Researcher: The target is an OmpR/PhoB-type domain-containing protein from an Actinomycetes bacterium.

Target sequence: MVETEISGDSRPTPLDIEVLRILVASAGKIVGRDFIARQSGLDSTCARRVDASLVAIRRWLGSDALITVRRRGWMLTSEGQETAETFLRQQVDTSQ

Starting minibinder: QSIYERFLKRLEKAKSAKDIENAIDNFYDDLEEEGLGEEANDAESELIRKGEIKAEWESPEEGARDAKKLAKRMEKLEKQGKFSAKKKNQ

Predicted complex (target, then binder):
């Protein structure tokens, strides 16, 4: 068997962290994939990588924390903002 | 002529669920092209938080009803001088 790398499900990637920071900065407001990709330094051809980060973030924070706005993007709820800030604080402490 | 008038005219001509969805998508595209994307997101976010429109509408007719509420809100804010249309590349 080819060695299987431990998935990002248990550890956020740098992109996951940047996407989450963008969501927190815009908490309560809708943000779209292209905006997130641009703020994360991705070009338009890589914008779909943001989707993978959003899936992971929703899994970590819970589906009630990051709501999907049909055809528009995503929005952190007030509860999601608090959870996200705690998550980010924990990641900074471990990645220093 | 205005973005809001174009949206309503497309809805009047719509004959299918697909036509309704296209009209909604075109409305959002027009807002972005006029440089109103951030203002529209702010207004839409507020309406969702107030429970006046849904984040995930379940039918095209519901989506159109919610988009009309957004259009009214945007038109009101523009008349109040809270923003004006501007070029996207600014």
């Amino acid at each position: 068997m080819v060695e299987t790398e431990i998935s990002g499900d248990s550890r956020p990637t740098p992109l996951d962290i940047e996407v989450l920071r963008i969501l927190v900065a815009s908490a309560g407001k809708i943000v779209g994939r292209d905006f997130i990709a641009r703020q994360s330094g991705l070009d338009s051809t890589c914008a779909r990588r943001v989707d993978a980060s959003l899936v992971a973030i929703r899994r970590w924070l819970g589906s009630d924390a990051l709501i999907t706005v049909r055809r528009r993007g995503w929005m952190l709820t007030s509860e999601g903002q608090e959870t996200a800030e705690t998550f980010l604080r924990q990641q900074v402490d471990t990645s220093q | 002529q205005s973005i809001y008038e174009r949206f309503l005219k497309r809805l009047e001509k719509a004959k299918s669920a697909k036509d309704i969805e296209n009209a909604i998508d075109n409305f959002y595209d027009d807002l972005e092209e006029e440089g109103l994307g951030e203002e529209a997101n702010d207004a839409e976010s507020e309406l969702i938080r107030k429970g006046e429109i849904k984040a995930e509408w379940e039918s095209p007719e519901e989506g159109a009803r919610d988009a009309k509420k957004l259009a009214k809100r945007m038109e009101k804010l523009e008349k109040q001088g809270k923003f004006s249309a501007k070029k996207k590349n600014q």

How does this design sit?

Modeller: All structures and outcomes here are model predictions, with no experimental test behind them. The binder's third helix lies along target Gly28, Lys29 and Ile30 and reaches the strand residues Val69, Arg72 and Met75. Its second helix faces target Arg71 and Arg72, while a binder loop runs beside target Thr68 to Arg70.

Researcher: What does Glu21Ala + Trp57Arg do? Binder Glu21 grazes target Arg70 and Arg71, and Trp57 rests against Arg70.

Modeller: It scores below the starting design, with no reliable pose. Removing an acid and adding a positive charge beside target arginines probably makes a poor electrostatic match.

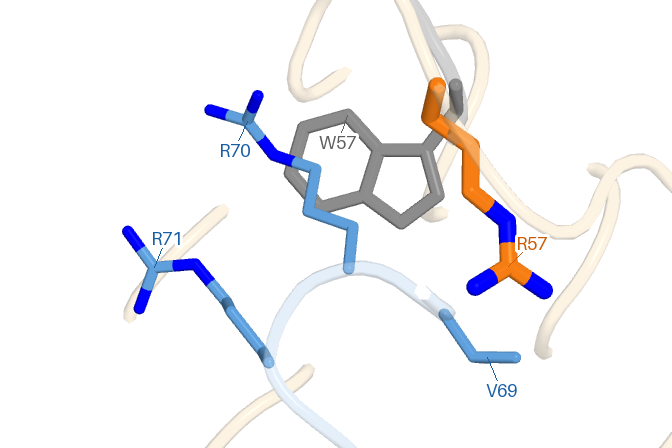
Trp57Arg overlaid on the earlier pose near target Val69, Arg70 and Arg71, with the old side chain gray, the new one orange and the target blue. Dashes in these pictures mark polar contacts in a single prediction; the description keeps to bonds found in a majority of the models.

Researcher: And Asp25Tyr + Asp42Trp? These binder aspartates form salt bridges with target Arg71 and Lys29, respectively.

Modeller: The predicted effect is negative, and the binder's placement becomes uncertain. Two bulky rings may be hard to accommodate where short acids sat.

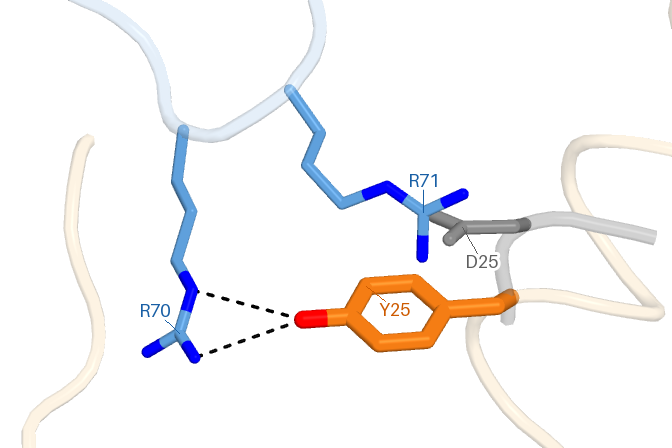
Asp25Tyr near target Arg70 and Arg71.

Researcher: Binder Glu56 lies against target Thr68. What about Glu56Thr?

Modeller: Predicted affinity decreases, and no dependable pose emerges. Threonine is shorter, branched and neutral, so it may fit less well beside this basic stretch of the target.

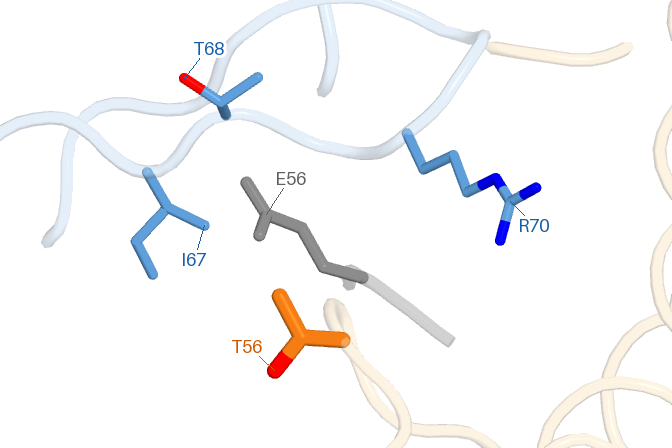
Glu56Thr near target Ile67, Thr68 and Arg70.

Researcher: Consider Asp25Gln + Arg49Gln. Binder Asp25 pairs with target Arg71, and Arg49 touches target Gly28, hydrogen-bonding to its backbone.

Modeller: This mutant is inferior by the score and has no well-defined position. Glutamine may lack the reach to replace arginine at Gly28, but the two substitutions cannot be separated.

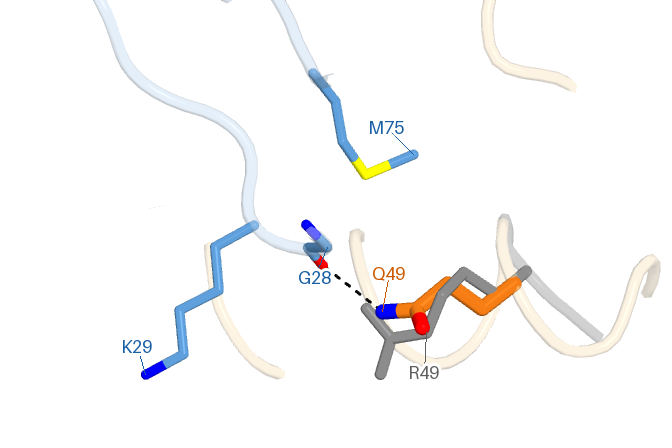
Arg49Gln near target Gly28, Lys29 and Met75.

Researcher: What about Ser45Gly? Binder Ser45 sits against target Lys29 and hydrogen-bonds to the Ile30 backbone.

Modeller: It is computed to be unfavorable, leaving the pose unresolved. Glycine offers no side chain for packing or hydrogen bonding and may loosen the helix.

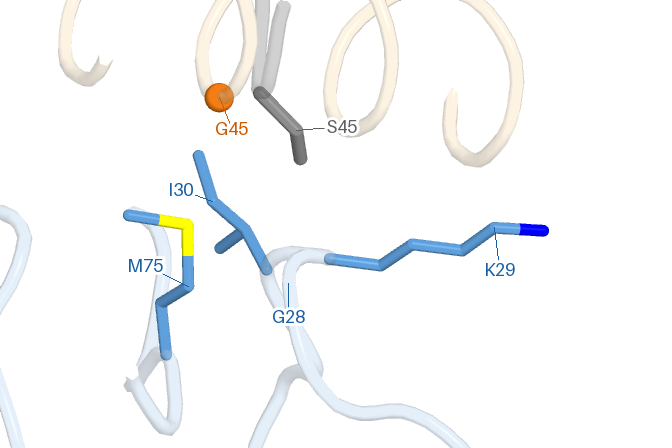
Ser45Gly near target Gly28, Lys29, Ile30 and Met75.

Researcher: How does Glu21Asp + Glu44Lys fare? Binder Glu21 only brushes target Arg70 and Arg71, while Glu44 contacts target Ile30 and forms a salt bridge with Arg72.

Modeller: Predicted affinity increases, and this becomes the working design. Lys44 lies against target Ile30 and Val69, and Asp21 makes no lasting contact. The backbone of binder Gly37 gains a hydrogen bond to Arg72, while binder Asp42 loses its bridge to Lys29. Lysine's long hydrocarbon stem may suit the nonpolar patch, though neither substitution can be credited alone.

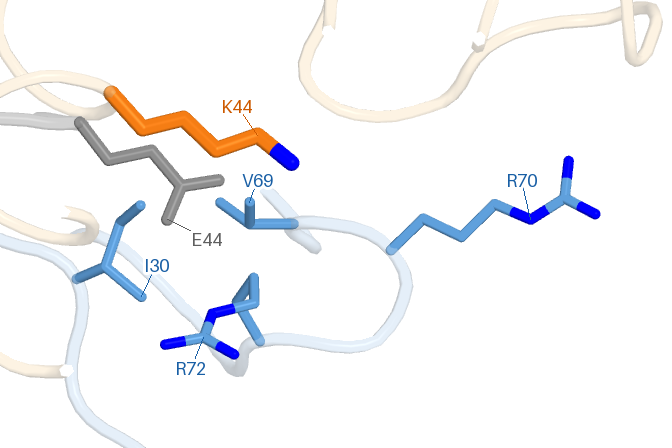
Glu44Lys near target Ile30, Val69, Arg70 and Arg72.

Researcher: From there, what about Asn41Phe + Asp42Lys? Binder Asn41 touches target Ile30 and hydrogen-bonds to Arg72, and Asp42 now just skims Lys29.

Modeller: That scores far below the working design, without a credible pose. Phenylalanine cannot make asparagine's side-chain hydrogen bonds, and the new lysine may repel target Lys29.

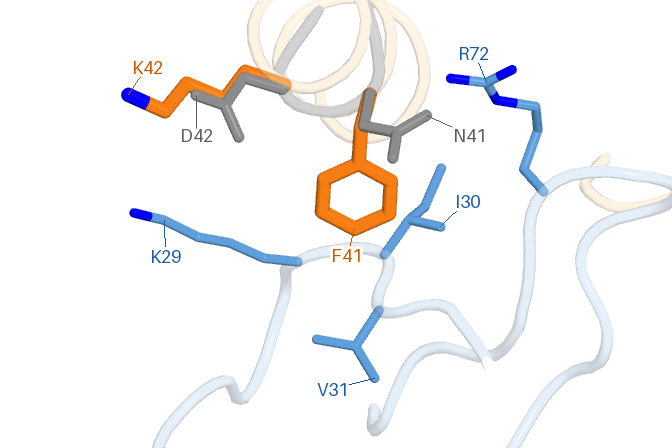
Asn41Phe + Asp42Lys overlaid on the earlier pose near target Lys29, Ile30 and Arg72.

Researcher: Take Ile48Arg + Ala55Met. Binder Ile48 nestles against target Val69 and Met75. Ala55 also touches Val69 and shares a backbone-to-backbone hydrogen bond with Arg70.

Modeller: The predicted effect is strongly negative, and the docking is uncertain. Arginine would bring charge into a hydrophobic contact, while methionine may crowd the closely paired backbones.

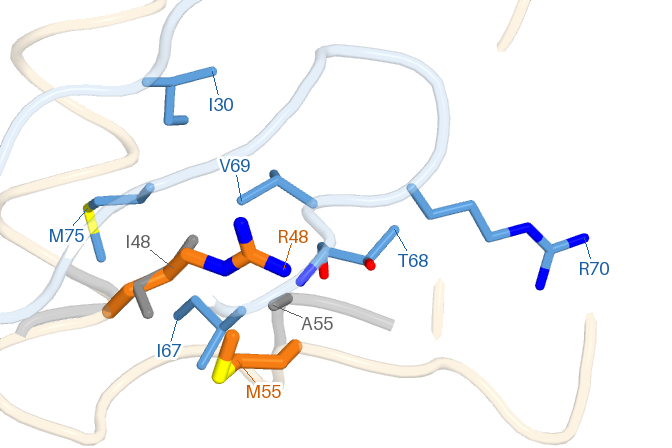
Ile48Arg + Ala55Met overlaid on the earlier pose near target Val69, Arg70 and Met75.

Researcher: Binder Lys18, in the second helix, has no persistent target contact. What does Lys18Glu do?

Modeller: The mutant scores below the working design. Glu18 makes no persistent contact either, so the contacts do not explain the drop.

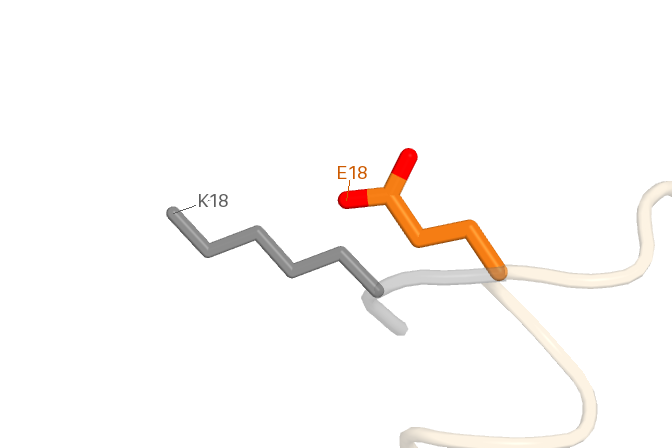
Lys18Glu, with no target residue close enough to draw.

Researcher: And Tyr28Phe + Lys44Glu? Binder Tyr28 leans on target Arg72, and Lys44 on Ile30 and Val69.

Modeller: This is superior by the score and takes over as the working design. Phe28 keeps the Arg72 contact, and the restored Glu44 touches Ile30 and pairs with Arg72 again. Binder Asp21, carried along, now forms salt bridges with target Arg70 and Arg71. Meanwhile Arg72 loses its bridge to binder Glu32 and its hydrogen bonds to Gly37 and Asn41. Better charge pairing across the three arginines may outweigh those losses, but each substitution's share is unknown.

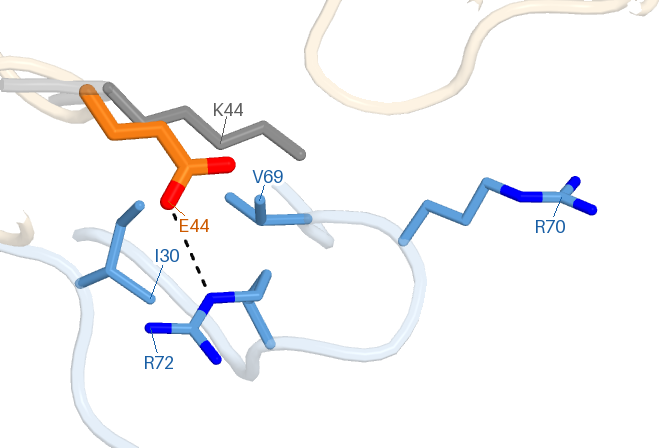
Lys44Glu near target Ile30, Val69, Arg70 and Arg72.

Researcher: What about Ile48Pro + Ala55Lys? Binder Ile48 still covers target Val69 and Met75, and Ala55 meets Val69 and the Arg70 backbone.

Modeller: Predicted affinity decreases sharply, and no trustworthy pose remains. Proline probably disrupts the helix, and lysine adds bulk and positive charge near target Arg70.

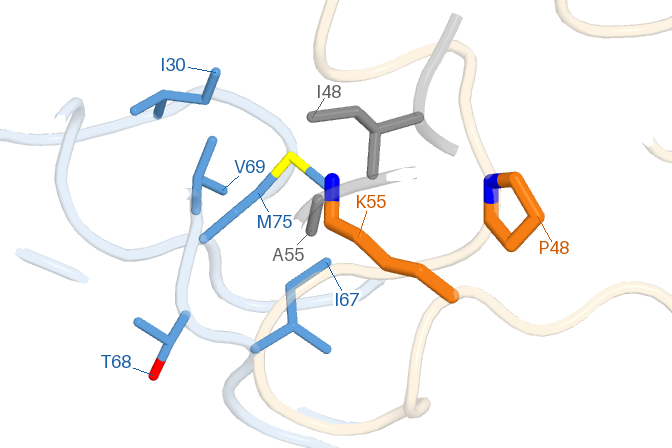
Ile48Pro + Ala55Lys overlaid on the earlier pose near target Thr68, Val69 and Met75.

Researcher: Consider Glu44Ala + Ser45Val. Binder Glu44 contacts target Ile30 and Arg72, and Ser45 contacts Lys29 and the Ile30 backbone.

Modeller: The pair is computed to be highly unfavorable, with the binder's position unsettled. Alanine cannot reach as far as glutamate or lysine, and branched valine, lacking a hydroxyl, may crowd the target backbone.

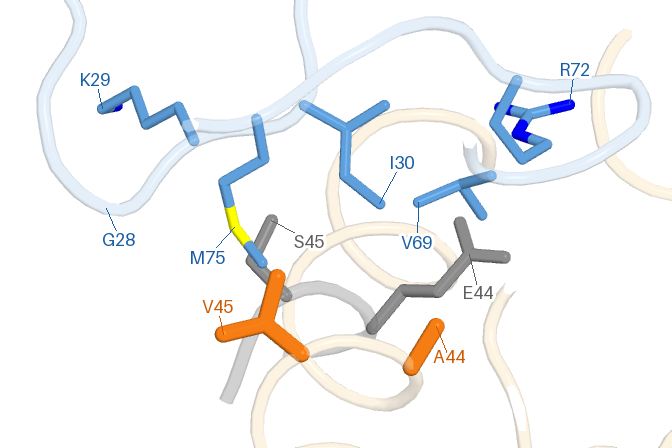
Glu44Ala + Ser45Val near target Lys29, Ile30 and Arg72.

Researcher: How about Asp25Glu + Phe28Leu? Binder Asp25 pairs with target Arg71, and Phe28 lies against Arg72.

Modeller: It is inferior to the working design by the score. Glu25 keeps the salt bridge and Leu28 still touches Arg72, so the contacts give no clear explanation. A flat ring may suit arginine better than leucine does.

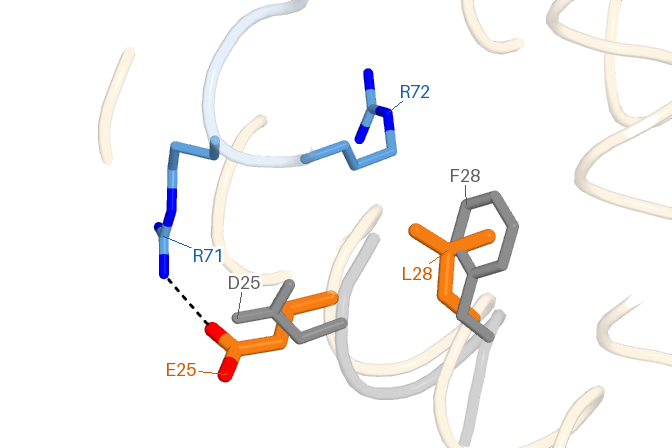
Asp25Glu + Phe28Leu near target Arg71 and Arg72.

Researcher: And Asp25Val + Asp42Ser? In the working design, these binder acids form salt bridges with target Arg71 and Lys29.

Modeller: The score is about unchanged, and the working design stays. Val25 has no stable contact, Ser42 only grazes Lys29, and binder Ser45 loses its hydrogen bond to Ile30. However, binder Glu38 now pairs with Lys29, Ser45 touches target Met75, and Ile48 reaches target Ile67. These gains may compensate, suggesting that neither original bridge is essential here.

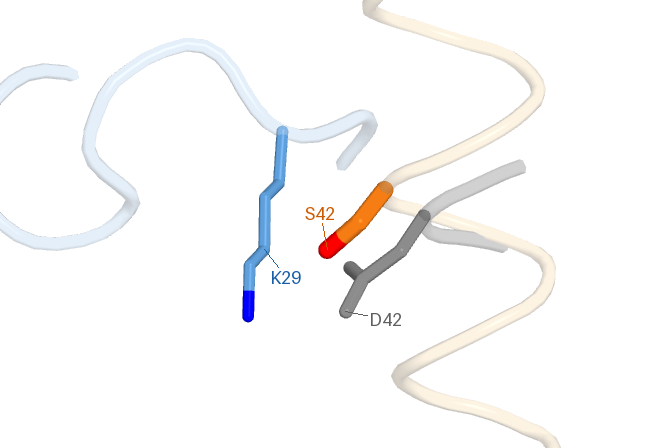
Asp42Ser near target Lys29.

Researcher: What of Glu44Asp + Ser45Pro? Binder Glu44 spans target Ile30 and Arg72, with Ser45 against Lys29 and Ile30.

Modeller: The mutant scores far below the working design and cannot be placed reliably. Proline likely distorts the helix where it meets the target, and aspartate may be too short for both of glutamate's contacts.

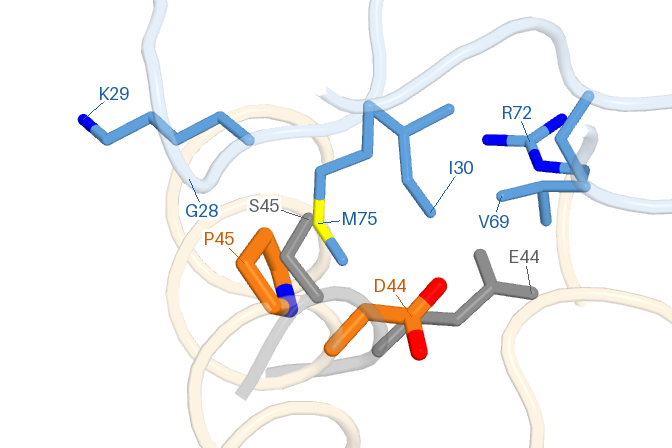
Glu44Asp + Ser45Pro overlaid on the earlier pose near target Lys29, Ile30 and Arg72.

Researcher: Binder Glu52 sits in a loop with no regular target contact. What does Glu52Val do?

Modeller: The predicted effect is positive, so Val52 joins the working design. It makes no regular contact either, leaving the gain unexplained by the interface. It might influence the shape of the loop leading to binder Ala55.

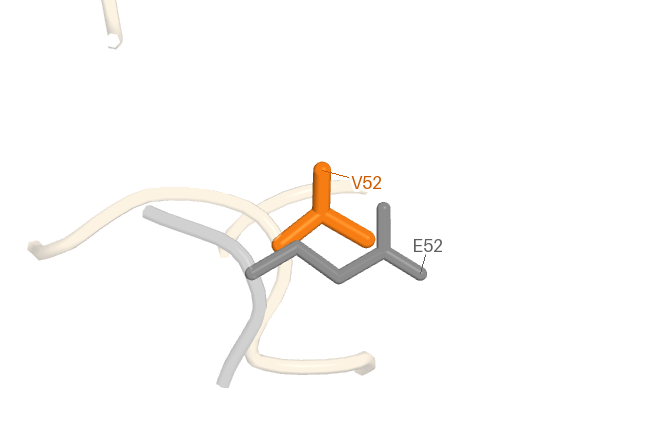
Glu52Val, with no target residue near enough to show.

Researcher: What does Lys18Glu do in this background? Binder Lys18 still has no lasting contact with the target.

Modeller: Predicted affinity is essentially unchanged, and Lys18 stays. Glu18 again finds no steady partner. The earlier penalty does not recur, so it may depend on the surrounding sequence.

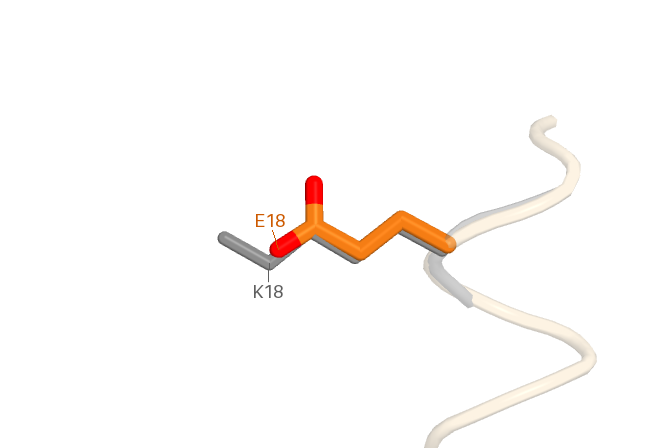
Lys18Glu, with no target residue within drawing range.

Researcher: And Asp21Glu + Phe28Val? Binder Asp21 pairs with target Arg70 and touches Arg71, while Phe28 rests on Arg72.

Modeller: This is far inferior by the score and is not kept. Glu21 loses the Arg70 bridge and merely brushes Arg71, and Val28 hardly reaches Arg72. The longer acid seems poorly positioned and valine too small, so both may contribute.

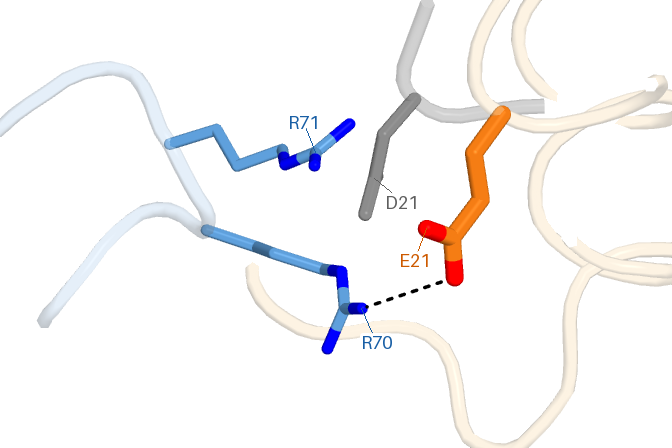
Asp21Glu near target Arg70 and Arg71.

Researcher: Which design comes out best overall?

Modeller: The one carrying Glu21Asp + Tyr28Phe + Glu52Val, with position 44 back at glutamate. It scores far above the start, and its interface is predicted with confidence.

Final sequence: QSIYERFLKRLEKAKSAKDIDNAIDNFFDDLEEEGLGEEANDAESELIRKGVIKAEWESPEEGARDAKKLAKRMEKLEKQGKFSAKKKNQ

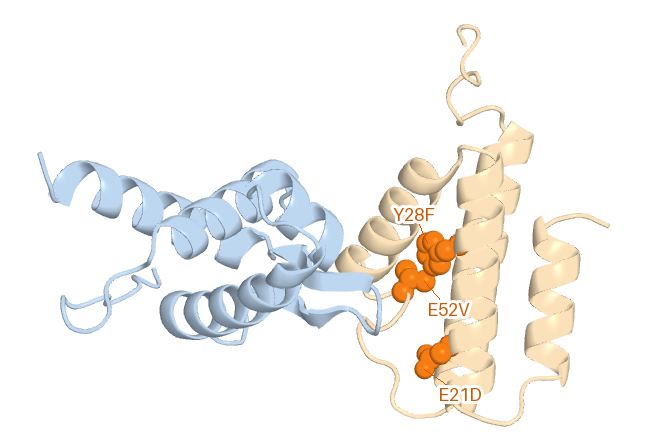
The whole final complex, with the target pale blue, the binder pale orange and side chains that differ from the start as orange spheres.

Researcher: So what does this target want from a binder?

Modeller: The predictions favor acids and an aromatic ring facing the target's arginines: binder Asp21 at Arg70 and Arg71, and Phe28 and Glu44 at Arg72. Lysine is also accommodated at 44, so length may matter there as well as charge. Binder Asp25 and Asp42 add salt bridges but can give way to valine and serine.

Along target Gly28 to Ile30, the preferred binder residues are polar ones that hydrogen-bond to the backbone: Asn41, a small Ser45 and a long Arg49. Hydrophobic Ile48 covers target Val69 and Met75. In the binder loop, compact Ala55 pairs with the target backbone, Glu56 and Trp57 lie against Arg70, and Val52 helps without steady contact.

The predictions argue against proline or glycine in the third helix's contact face, smaller nonaromatic residues at 28, bulky rings at 25, 41 and 42, and positive charges at 42, 48, 55 and 57. Most of these warnings come from paired substitutions, so they are less certain for any single position.